Fitting an antibody to a velvet domain

The chemical problem on this velvet domain-containing protein from Penicillium was a mixed surface of strands and loops, where greasy side chains lay among polar and charged ones. A binder had to cover the former without stripping water from the latter and leaving them unpartnered.

The target sequence was: MAAREFNLTFEAAPPANVRPGVPFAIPMVIAVRPIGTPASSGHHLVVNASLRDENCTAAAVELGGSLTASVISGRATFSSLMIPRPGRYRIRVMLSAATNNGVVTKEYVDSEVINVNAAA

The starting antibody Fv was: VH: QVQLVQSGAEVKKPGSSVKVSCKASGYIFDIYAYSWVRQAPGQGLEYLGIIVELFNKTNYNEKFKGRVTITADKSTSTAYMELSSLRSEDTAVYYCAREDVDPGEPNVPEDVWGQGTMVTVSS VL: DVVMTQSPLSLPVTLGQPASISCRSSQSLLDSDGDTKLYWFQQRPGQSPRRLIYKASNRDSGVPDRFSGSGSGTDFTLKISRVEAEDVGVYYCMQTIQAPRTFGQGTKLEIK

Structure prediction before any mutation:
């Protein structure tokens, strides 16, 4: 397997509890730190967020808000994220690089469980 | 059901243009790349270009010298390929295909192809 | 452009016998990320292409284990250990190391 180029961490994690349809109170922030030589320097780095069930087996429910963000100064920020349906989920953040020949997936990170509950 | 469904066959005159559609269903359209490949009757596969929807970037095979335009419409989950200044040698079946950027396990792009669209260019 | 050269272009095979298809590239397909950017496709008569092998040697989901890919650098091979009737079609190698993506000429596999 190819060596990892980046380490992704949640600098500002999703809330552990949120009401359905209510945007996250604090924007989610991902720190993107290069490991070793920056093989992807000169490429455009982008992250996207997707919603997974709590066991990360499949996409469970549509995630609302701005689902893509550019990496600027080692950070990417997702504003106005919201989950419309009650349940237990994780957010997957995937890092990609655009090349002249397509998109190359680099790394991803999954959040802790988010409990989406009307009583939250 | 994950699928790509292309528009129907077209008969065109030389010098005109054709626009082939490729509608995605069963998945989230905008996190993938969409490529276009053609095949003249009895011939091999030839790459036309790609659109990386996430970044709205395109890359074309220079052989077509600006005659090809690839676009996407996120609101209708549809990719398009337009070929202008048609010639008889452009007669071919045109395919769209999707690359999967979701890393899954292993980190493998999923291969999804449209059914093909026959474009016939005749005077 | 990277030139992809397949041989043979026509491959008649007896049912149950092995088949081997060669693909040679005009430059190395080993990428800086450690992956070899070579892919194999099958096109059955009247159908869309289907990817069989990605990154030189890895089978796609649902591809029978009688198909295997090998090779490195500029020389690659697709093998079918025991040809079945449904394997009839044209096989293409393709590179993604350099834009534009390019295919080999195709190898037509037929049952004798």
């Amino acid at each position: 397997m190819a060596a990892r180029e980046f380490n992704l961490t949640f600098e500002a994690a999703p809330p552990a509890n949120v009401r359905p349809g209510v945007p996250f109170a604090i924007p989610m922030v991902i720190a993107v730190r290069p490991i070793g030589t920056p093989a992807s320097s000169g490429h455009h780095l982008v992250v996207n967020a997707s919603l997974r069930d709590e066991n990360c087996t499949a996409a469970a429910v549509e995630l609302g808000g701005s689902l893509t963000a550019s990496v600027i100064s080692g950070r990417a920020t997702f504003s106005s994220l919201m989950i419309p349906r009650p349940g237990r989920y994780r957010i997957r953040v995937m890092l990609s690089a655009a090349t002249n020949n397509g998109v190359v997936t680099k790394e991803y990170v999954d959040s802790e469980v988010i409990n989406v509950n009307a009583a939250a | 059901q994950v699928q790509l469904v292309q528009s129907g066959a077209e008969v065109k005159k030389p010098g005109s243009s054709v626009k082939v559609s490729c509608k995605a269903s069963g998945y989230i359209f905008d996190i993938y790349a969409y490529s276009w490949v053609r095949q003249a009757p009895g011939q091999g596969l030839e790459y036309l270009g790609i659109i990386v929807e996430l970044f709205n970037k395109t890359n074309y095979n220079e052989k077509f010298k600006g005659r090809v335009t690839i676009t996407a419409d996120k609101s209708t989950s549809t990719a398009y390929m337009e070929l202008s200044s048609l010639r008889s040698e452009d007669t071919a079946v045109y395919y769209c295909a999707r690359e999967d950027v979701d890393p899954g396990e292993p980190n493998v792009p999923e291969d999804v192809w449209g059914q093909g669209t026959m474009v016939t260019v005749s005077s | 452009d990277v030139v992809m050269t397949q041989s043979p272009l026509s491959l008649p095979v007896t049912l149950g016998q092995p088949a081997s298809i060669s693909c040679r590239s005009s430059q190395s397909l080993l990428d800086s990320d450690g992956d070899t950017k070579l892919y194999w496709f099958q096109q059955r008569p009247g159908q869309s292409p289907r990817r069989l092998i990605y990154k030189a040697s890895n089978r796609d989901s649902g591809v029978p284990d009688r198909f295997s890919g090998s090779g490195s650098g500029t020389d690659f091979t697709l093998k079918i250990s025991r040809v079945e009737a449904e394997d009839v079609g044209v096989y293409y190698c393709m590179q993604t190391i350099q834009a534009p993506r390019t295919f080999g000429q195709g190898t037509k596999l037929e049952i004798k």

Every structure and binding outcome here was computed, and none came from an assay. Numbering ran sequentially along each chain, with antibody residues marked VH or VL. A script chose the swaps and built each candidate on the best design so far, the working design.

We began with VH I50S, trading isoleucine in CDR-H2 for a small, polar serine. The starting antibody had no reliable placement on the target, so the isoleucine's contacts were unknown. The variant was predicted to bind worse and was dropped. It could not be placed reliably either, leaving no structural explanation.

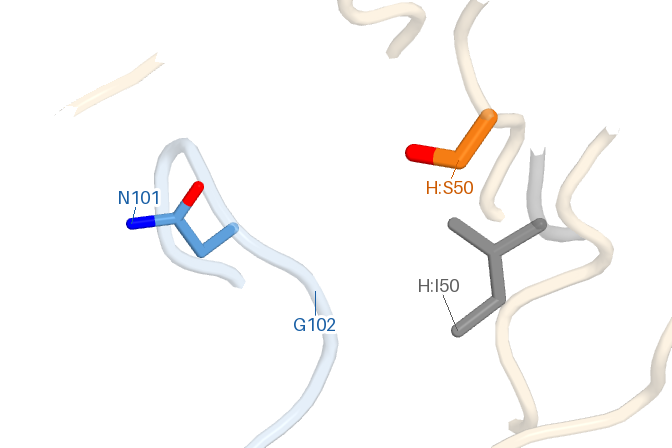
VH I50S is shown with the old side chain gray, the new one orange, and target N101 and G102 blue. The close-ups each come from a single predicted structure, whose polar contacts are dashed; the description keeps to bonds found in a majority of the models.

Next came VH N107Y, putting an aromatic ring in CDR-H3 in place of an asparagine whose partners were also unknown. Predicted affinity was lower than the working design's. The pose remained uncertain, and the starting sequence stayed.

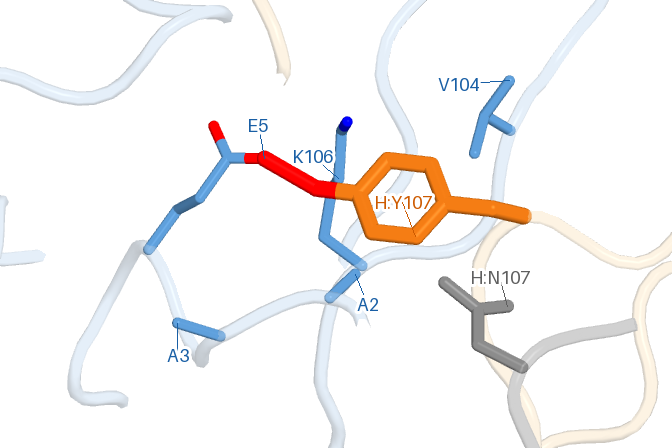
VH N107Y appears with target A2, A3, E5, V104 and K106, the old binder overlaid on the new pose.

The third candidate removed two aromatic rings, neither with known contacts, through VH Y32N in CDR-H1 and VH F55A in CDR-H2. Compared with the working design, the pair produced far tighter predicted binding, and both swaps were kept. The antibody now had a credible pose, with VH A55 resting against target H44 and VH N32 grazing target V103. Perhaps a bulky ring had obstructed the approach, but neither swap could take the credit alone.

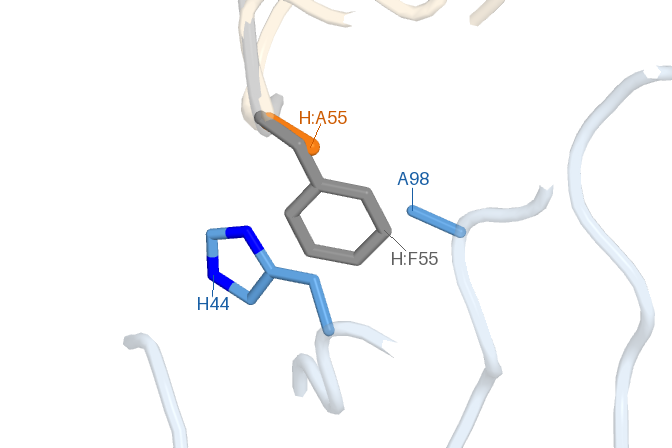
VH F55A appears with target H44 and A98, the old binder overlaid on the new pose.

VH G104P changed a CDR-H3 glycine whose backbone hydrogen-bonded to target R52. The swap seemed to hurt predicted binding and was discarded. Proline found no lasting contact, and nearby VH P106 lost both its packing against target M94 and its backbone hydrogen bond to target T105. Proline restricts the backbone and lacks an amide hydrogen, so it probably disturbed a loop shape that glycine allowed.

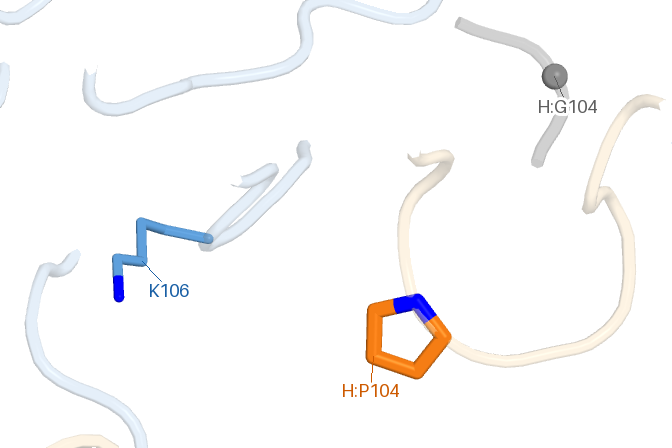
VH G104P appears with target K106, the old binder overlaid on the new pose.

In CDR-L1, VL D33G removed an aspartate that lightly touched target A2 and V104. This variant was expected to bind worse, so the aspartate stayed. Glycine brushed only target A2. Such faint contacts explained little, though losing the negative charge or loosening the loop may have mattered.

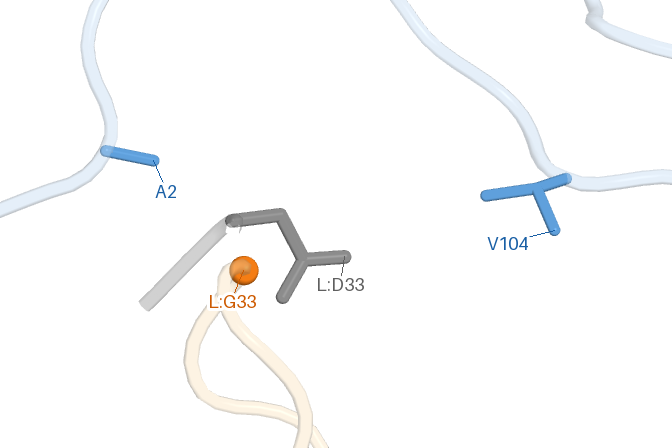
VL D33G is shown with target A2 and V104.

VH I31Q replaced a CDR-H1 isoleucine nestled among target V46, N48, T68 and V103. Computed affinity fell below the working design's, and the swap was rejected. Glutamine held no steady contact, and VH V101 also came away from target V103. A flexible, polar side chain was probably a poor substitute for branched hydrocarbon between the target's valines.

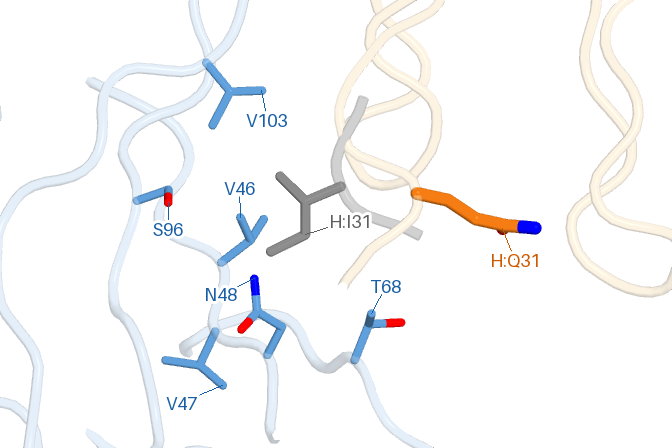
VH I31Q is shown with target V46, N48, T68 and V103 among the surrounding residues.

The next candidate changed that same isoleucine through VH I31L and added VH N32G, removing the asparagine that grazed target V103. Together they produced roughly equivalent predicted binding, and the working design stood. Leucine retained only target V46, glycine still skimmed target V103, and VH V101 lost its contact with target T105. Keeping hydrocarbon against target V46 may have been enough, although the glycine could have masked a cost.

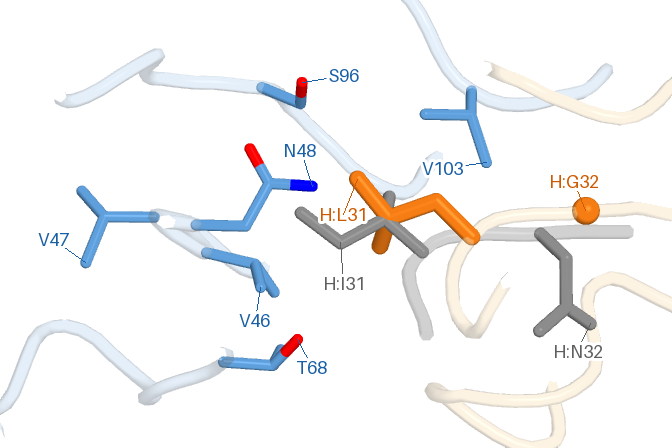
VH I31L and VH N32G are shown with target residues including V46, N48, T68 and V103.

VL Q98L altered a CDR-L3 glutamine that only just reached target N101. In the model it seemed to hurt binding, and it was set aside. Leucine made the same marginal contact, so the contacts offered no clear reason.

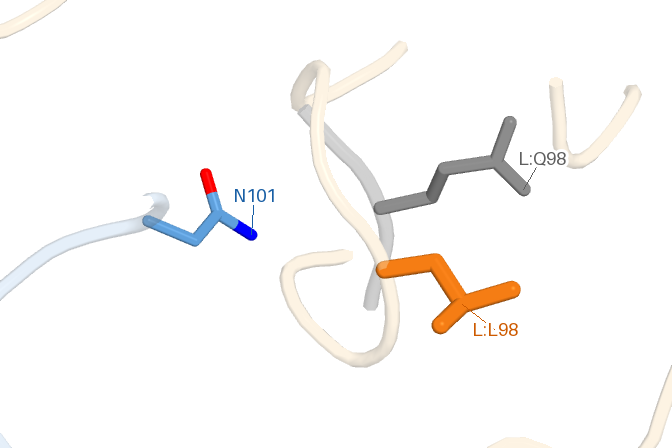
VL Q98L is shown with target N101.

Then VH P109T in CDR-H3 arrived with VL K37R in CDR-L1, where neither original residue touched the target consistently. The variant was predicted to bind better and became the working design. VH T109 brushed target V103, while VL R37 lay against target V104, close to the like charge of target K106. Meanwhile VH P106 lost its backbone hydrogen bond to target T105, and VL R101 lost a hydrogen bond to target N101. The new packing, or a freer CDR-H3, may have outweighed those costs, but the swaps were never separated.

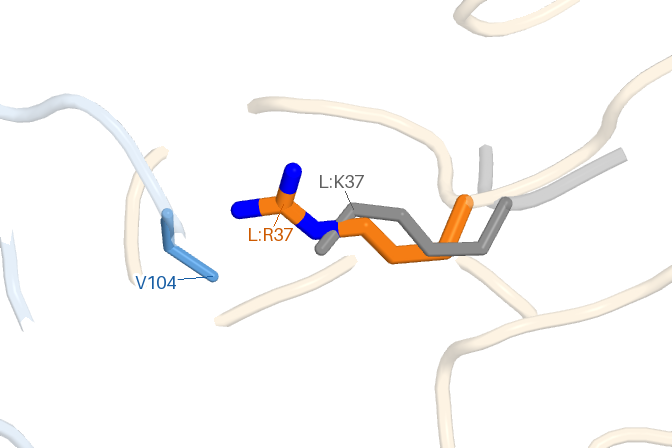
VL K37R is shown with target V104.

VL R101Y replaced a CDR-L3 arginine that still leaned on target N101 and hydrogen-bonded to its backbone. Predicted affinity was far lower than the working design's, and arginine was retained. With tyrosine, the antibody no longer had a trustworthy pose. A rigid phenol probably could not reproduce arginine's reach and hydrogen-bonding geometry at this target loop.

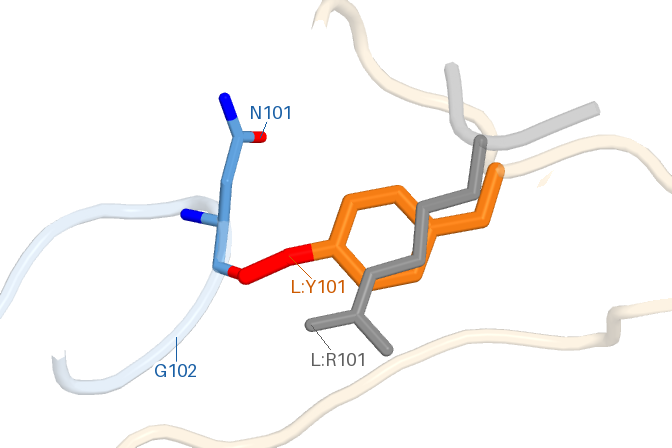
VL R101Y is shown with target N101 and G102.

VH N59L exchanged a CDR-H2 asparagine, seated against target N100, for a hydrocarbon of similar size. It produced far looser modelled binding and was abandoned. Leucine touched both target N100 and N101, but VH V52 lost its hold on target A98. The likely trouble was covering polar amides with a side chain that could offer them no hydrogen bonds.

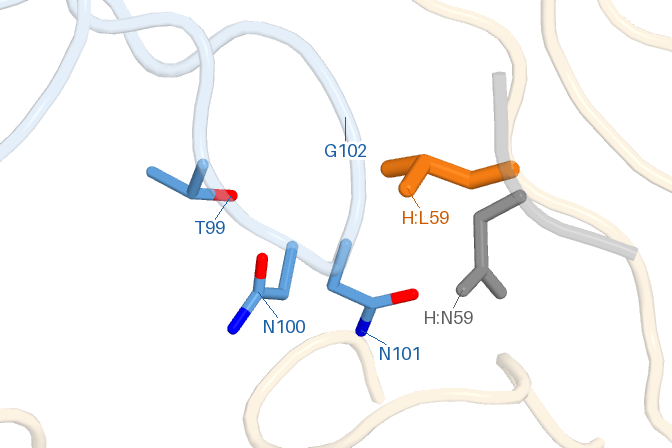
VH N59L appears with target T99, N100, N101 and G102, the old binder overlaid on the new pose.

Back in CDR-H3, VH P103L came with VH P106I. The first proline lay against target N48 and hydrogen-bonded through its backbone to target S50, while the second covered target M94. The pair seemed to weaken predicted binding and was not kept. VH L103 merely skimmed target N48 and S50, without the hydrogen bond, and VH I106 met target Y108 instead. One or both prolines probably helped hold the loop against the strands.

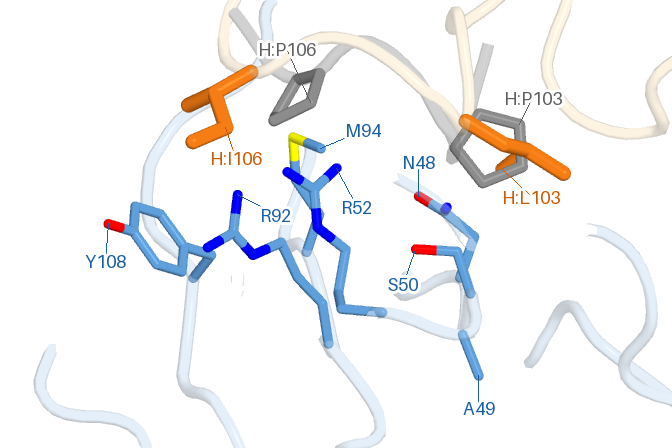
VH P103L and VH P106I are shown with target residues including N48, S50, M94 and Y108.

Another candidate combined VH K57L in CDR-H2 with VH N107D in CDR-H3. The lysine had rested on target T99, and the asparagine had lightly touched target M94, T105 and K106. This variant was predicted to bind about equally, leaving the working design unchanged. VH L57 covered target A98 and T99, and VH V52 gained target V103, but VH D107 had no stable partner. A gain in one loop may have cancelled a loss in the other.

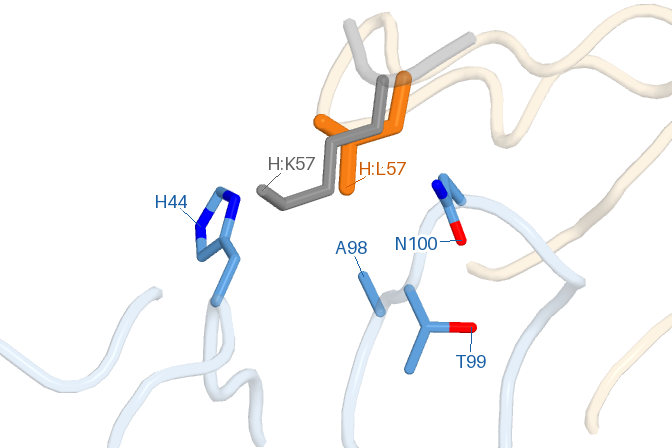
VH K57L is shown with target H44, A98, T99 and N100.

Within CDR-H2, VH V52N and VH N59Y replaced the valine lying against target A98 and G102 and the asparagine beside target N100. Computed affinity was far below the working design's, and both swaps were dropped. VH N52 kept target A98 but lost G102, while VH Y59 still met target N100. Burying an amide at VH 52 could have been costly, as could losing VH N59, whose earlier replacement had also fared badly.

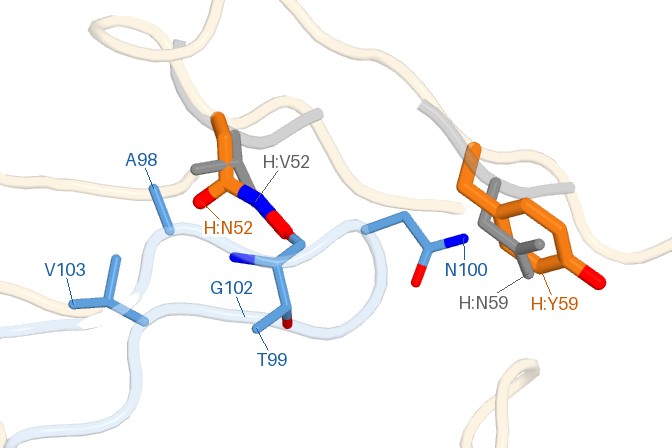
VH V52N and VH N59Y are shown with target A98, T99, N100, G102 and V103.

VH P103W revisited the CDR-H3 proline that contacted target N48 and made a backbone hydrogen bond to target S50. Compared with the working design, it produced looser predicted binding, so proline stayed. Tryptophan spread across target S50 and V61 but gave up both original interactions. As with leucine here, extra bulk apparently could not replace a well-positioned backbone.

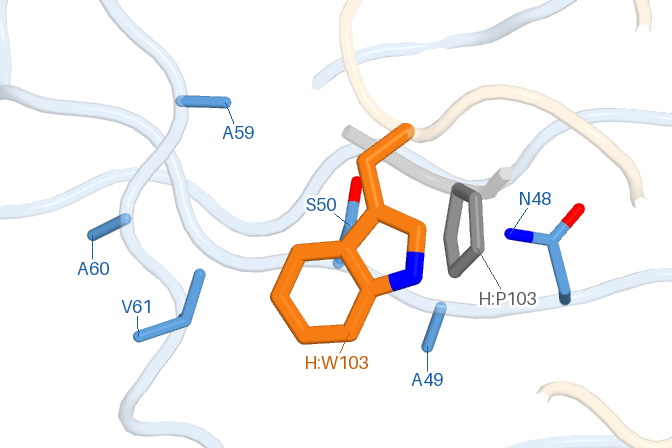
VH P103W is shown with target residues including N48, S50 and V61.

VH A33S added a hydroxyl to a CDR-H1 alanine that had no persistent target contact. The swap seemed to help predicted binding and was carried forward. Serine just reached target G102. A small polar group may have suited the exposed backbone there, but so light a touch did not fully explain the gain.

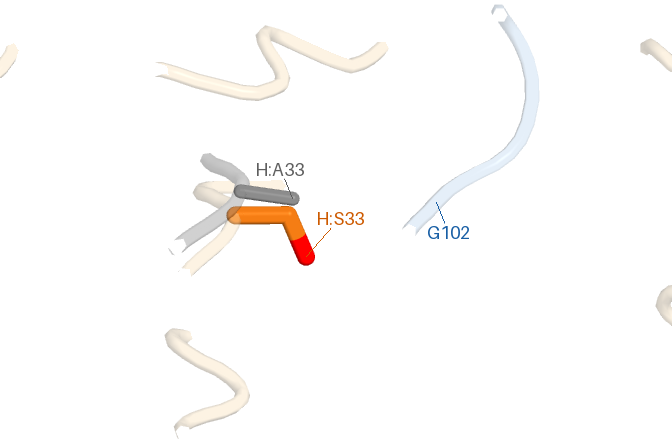
VH A33S is shown with target G102.

VH K57L then returned alone, with the lysine now making only glancing contact with target H44, A98, T99 and N100. The variant was predicted to bind better and was adopted. Leucine settled onto target A98 and T99, while VH F29 gained target N48 and VH P106 left target M94. Hydrocarbon probably suited the alanine and threonine methyl groups better than a mobile, charged lysine did. This suggested that VH N107D had offset the benefit earlier, although VH S33 had since joined the design.

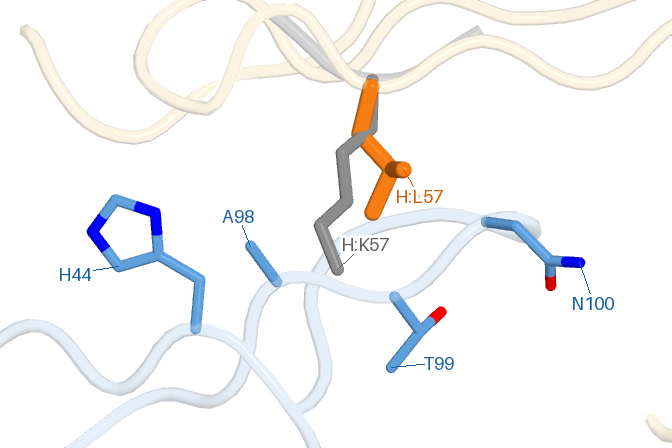
VH K57L is shown with target H44, A98, T99 and N100.

That candidate was the best overall, carrying VH Y32N, A33S, F55A, K57L and P109T together with VL K37R. Its interface was modelled with confidence, and its predicted binding was far better than the starting antibody's.

Its sequence was: VH: QVQLVQSGAEVKKPGSSVKVSCKASGYIFDINSYSWVRQAPGQGLEYLGIIVELANLTNYNEKFKGRVTITADKSTSTAYMELSSLRSEDTAVYYCAREDVDPGEPNVTEDVWGQGTMVTVSS VL: DVVMTQSPLSLPVTLGQPASISCRSSQSLLDSDGDTRLYWFQQRPGQSPRRLIYKASNRDSGVPDRFSGSGSGTDFTLKISRVEAEDVGVYYCMQTIQAPRTFGQGTKLEIK

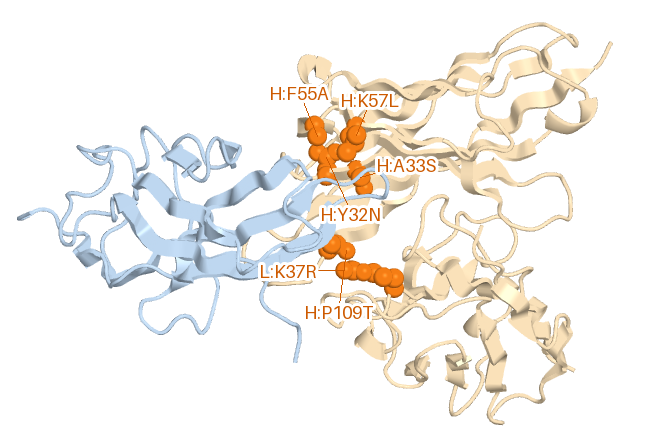
The whole final complex is shown with the target pale blue, the binder pale orange, and side chains that differ from the start as orange spheres.

So what did this target want? Over its nonpolar patches, the predictions favored modest aliphatic side chains: VH I31 among target V46 and V103, VH V52 against target A98, G102 and V103, and VH L57 on target A98 and T99. Nearby they favored serine at VH 33 and, as a pair, the smaller VH N32 and A55 over aromatic rings.

At the target's asparagine loop, they favored polar partners, with VH N59 beside target N100 and VL R101 hydrogen-bonding to target N101. Along the strands, they favored proline at VH 103 and glycine at VH 104, whose backbones in the final model bonded to target N48 and S50, and to target R52 and R92, respectively. Acidic side chains met the target's positive charges, with VL D33 forming a salt bridge to target K106 and the untested VH E105 to target R52. VH N107 hydrogen-bonded to target T105.

The predictions argued against glutamine at VH 31, against reshaping the proline and glycine stretch of CDR-H3, and most strongly against greasy or aromatic replacements facing target N100 and N101. Touching more of the target was no guarantee of better predicted binding when the chemistry did not match.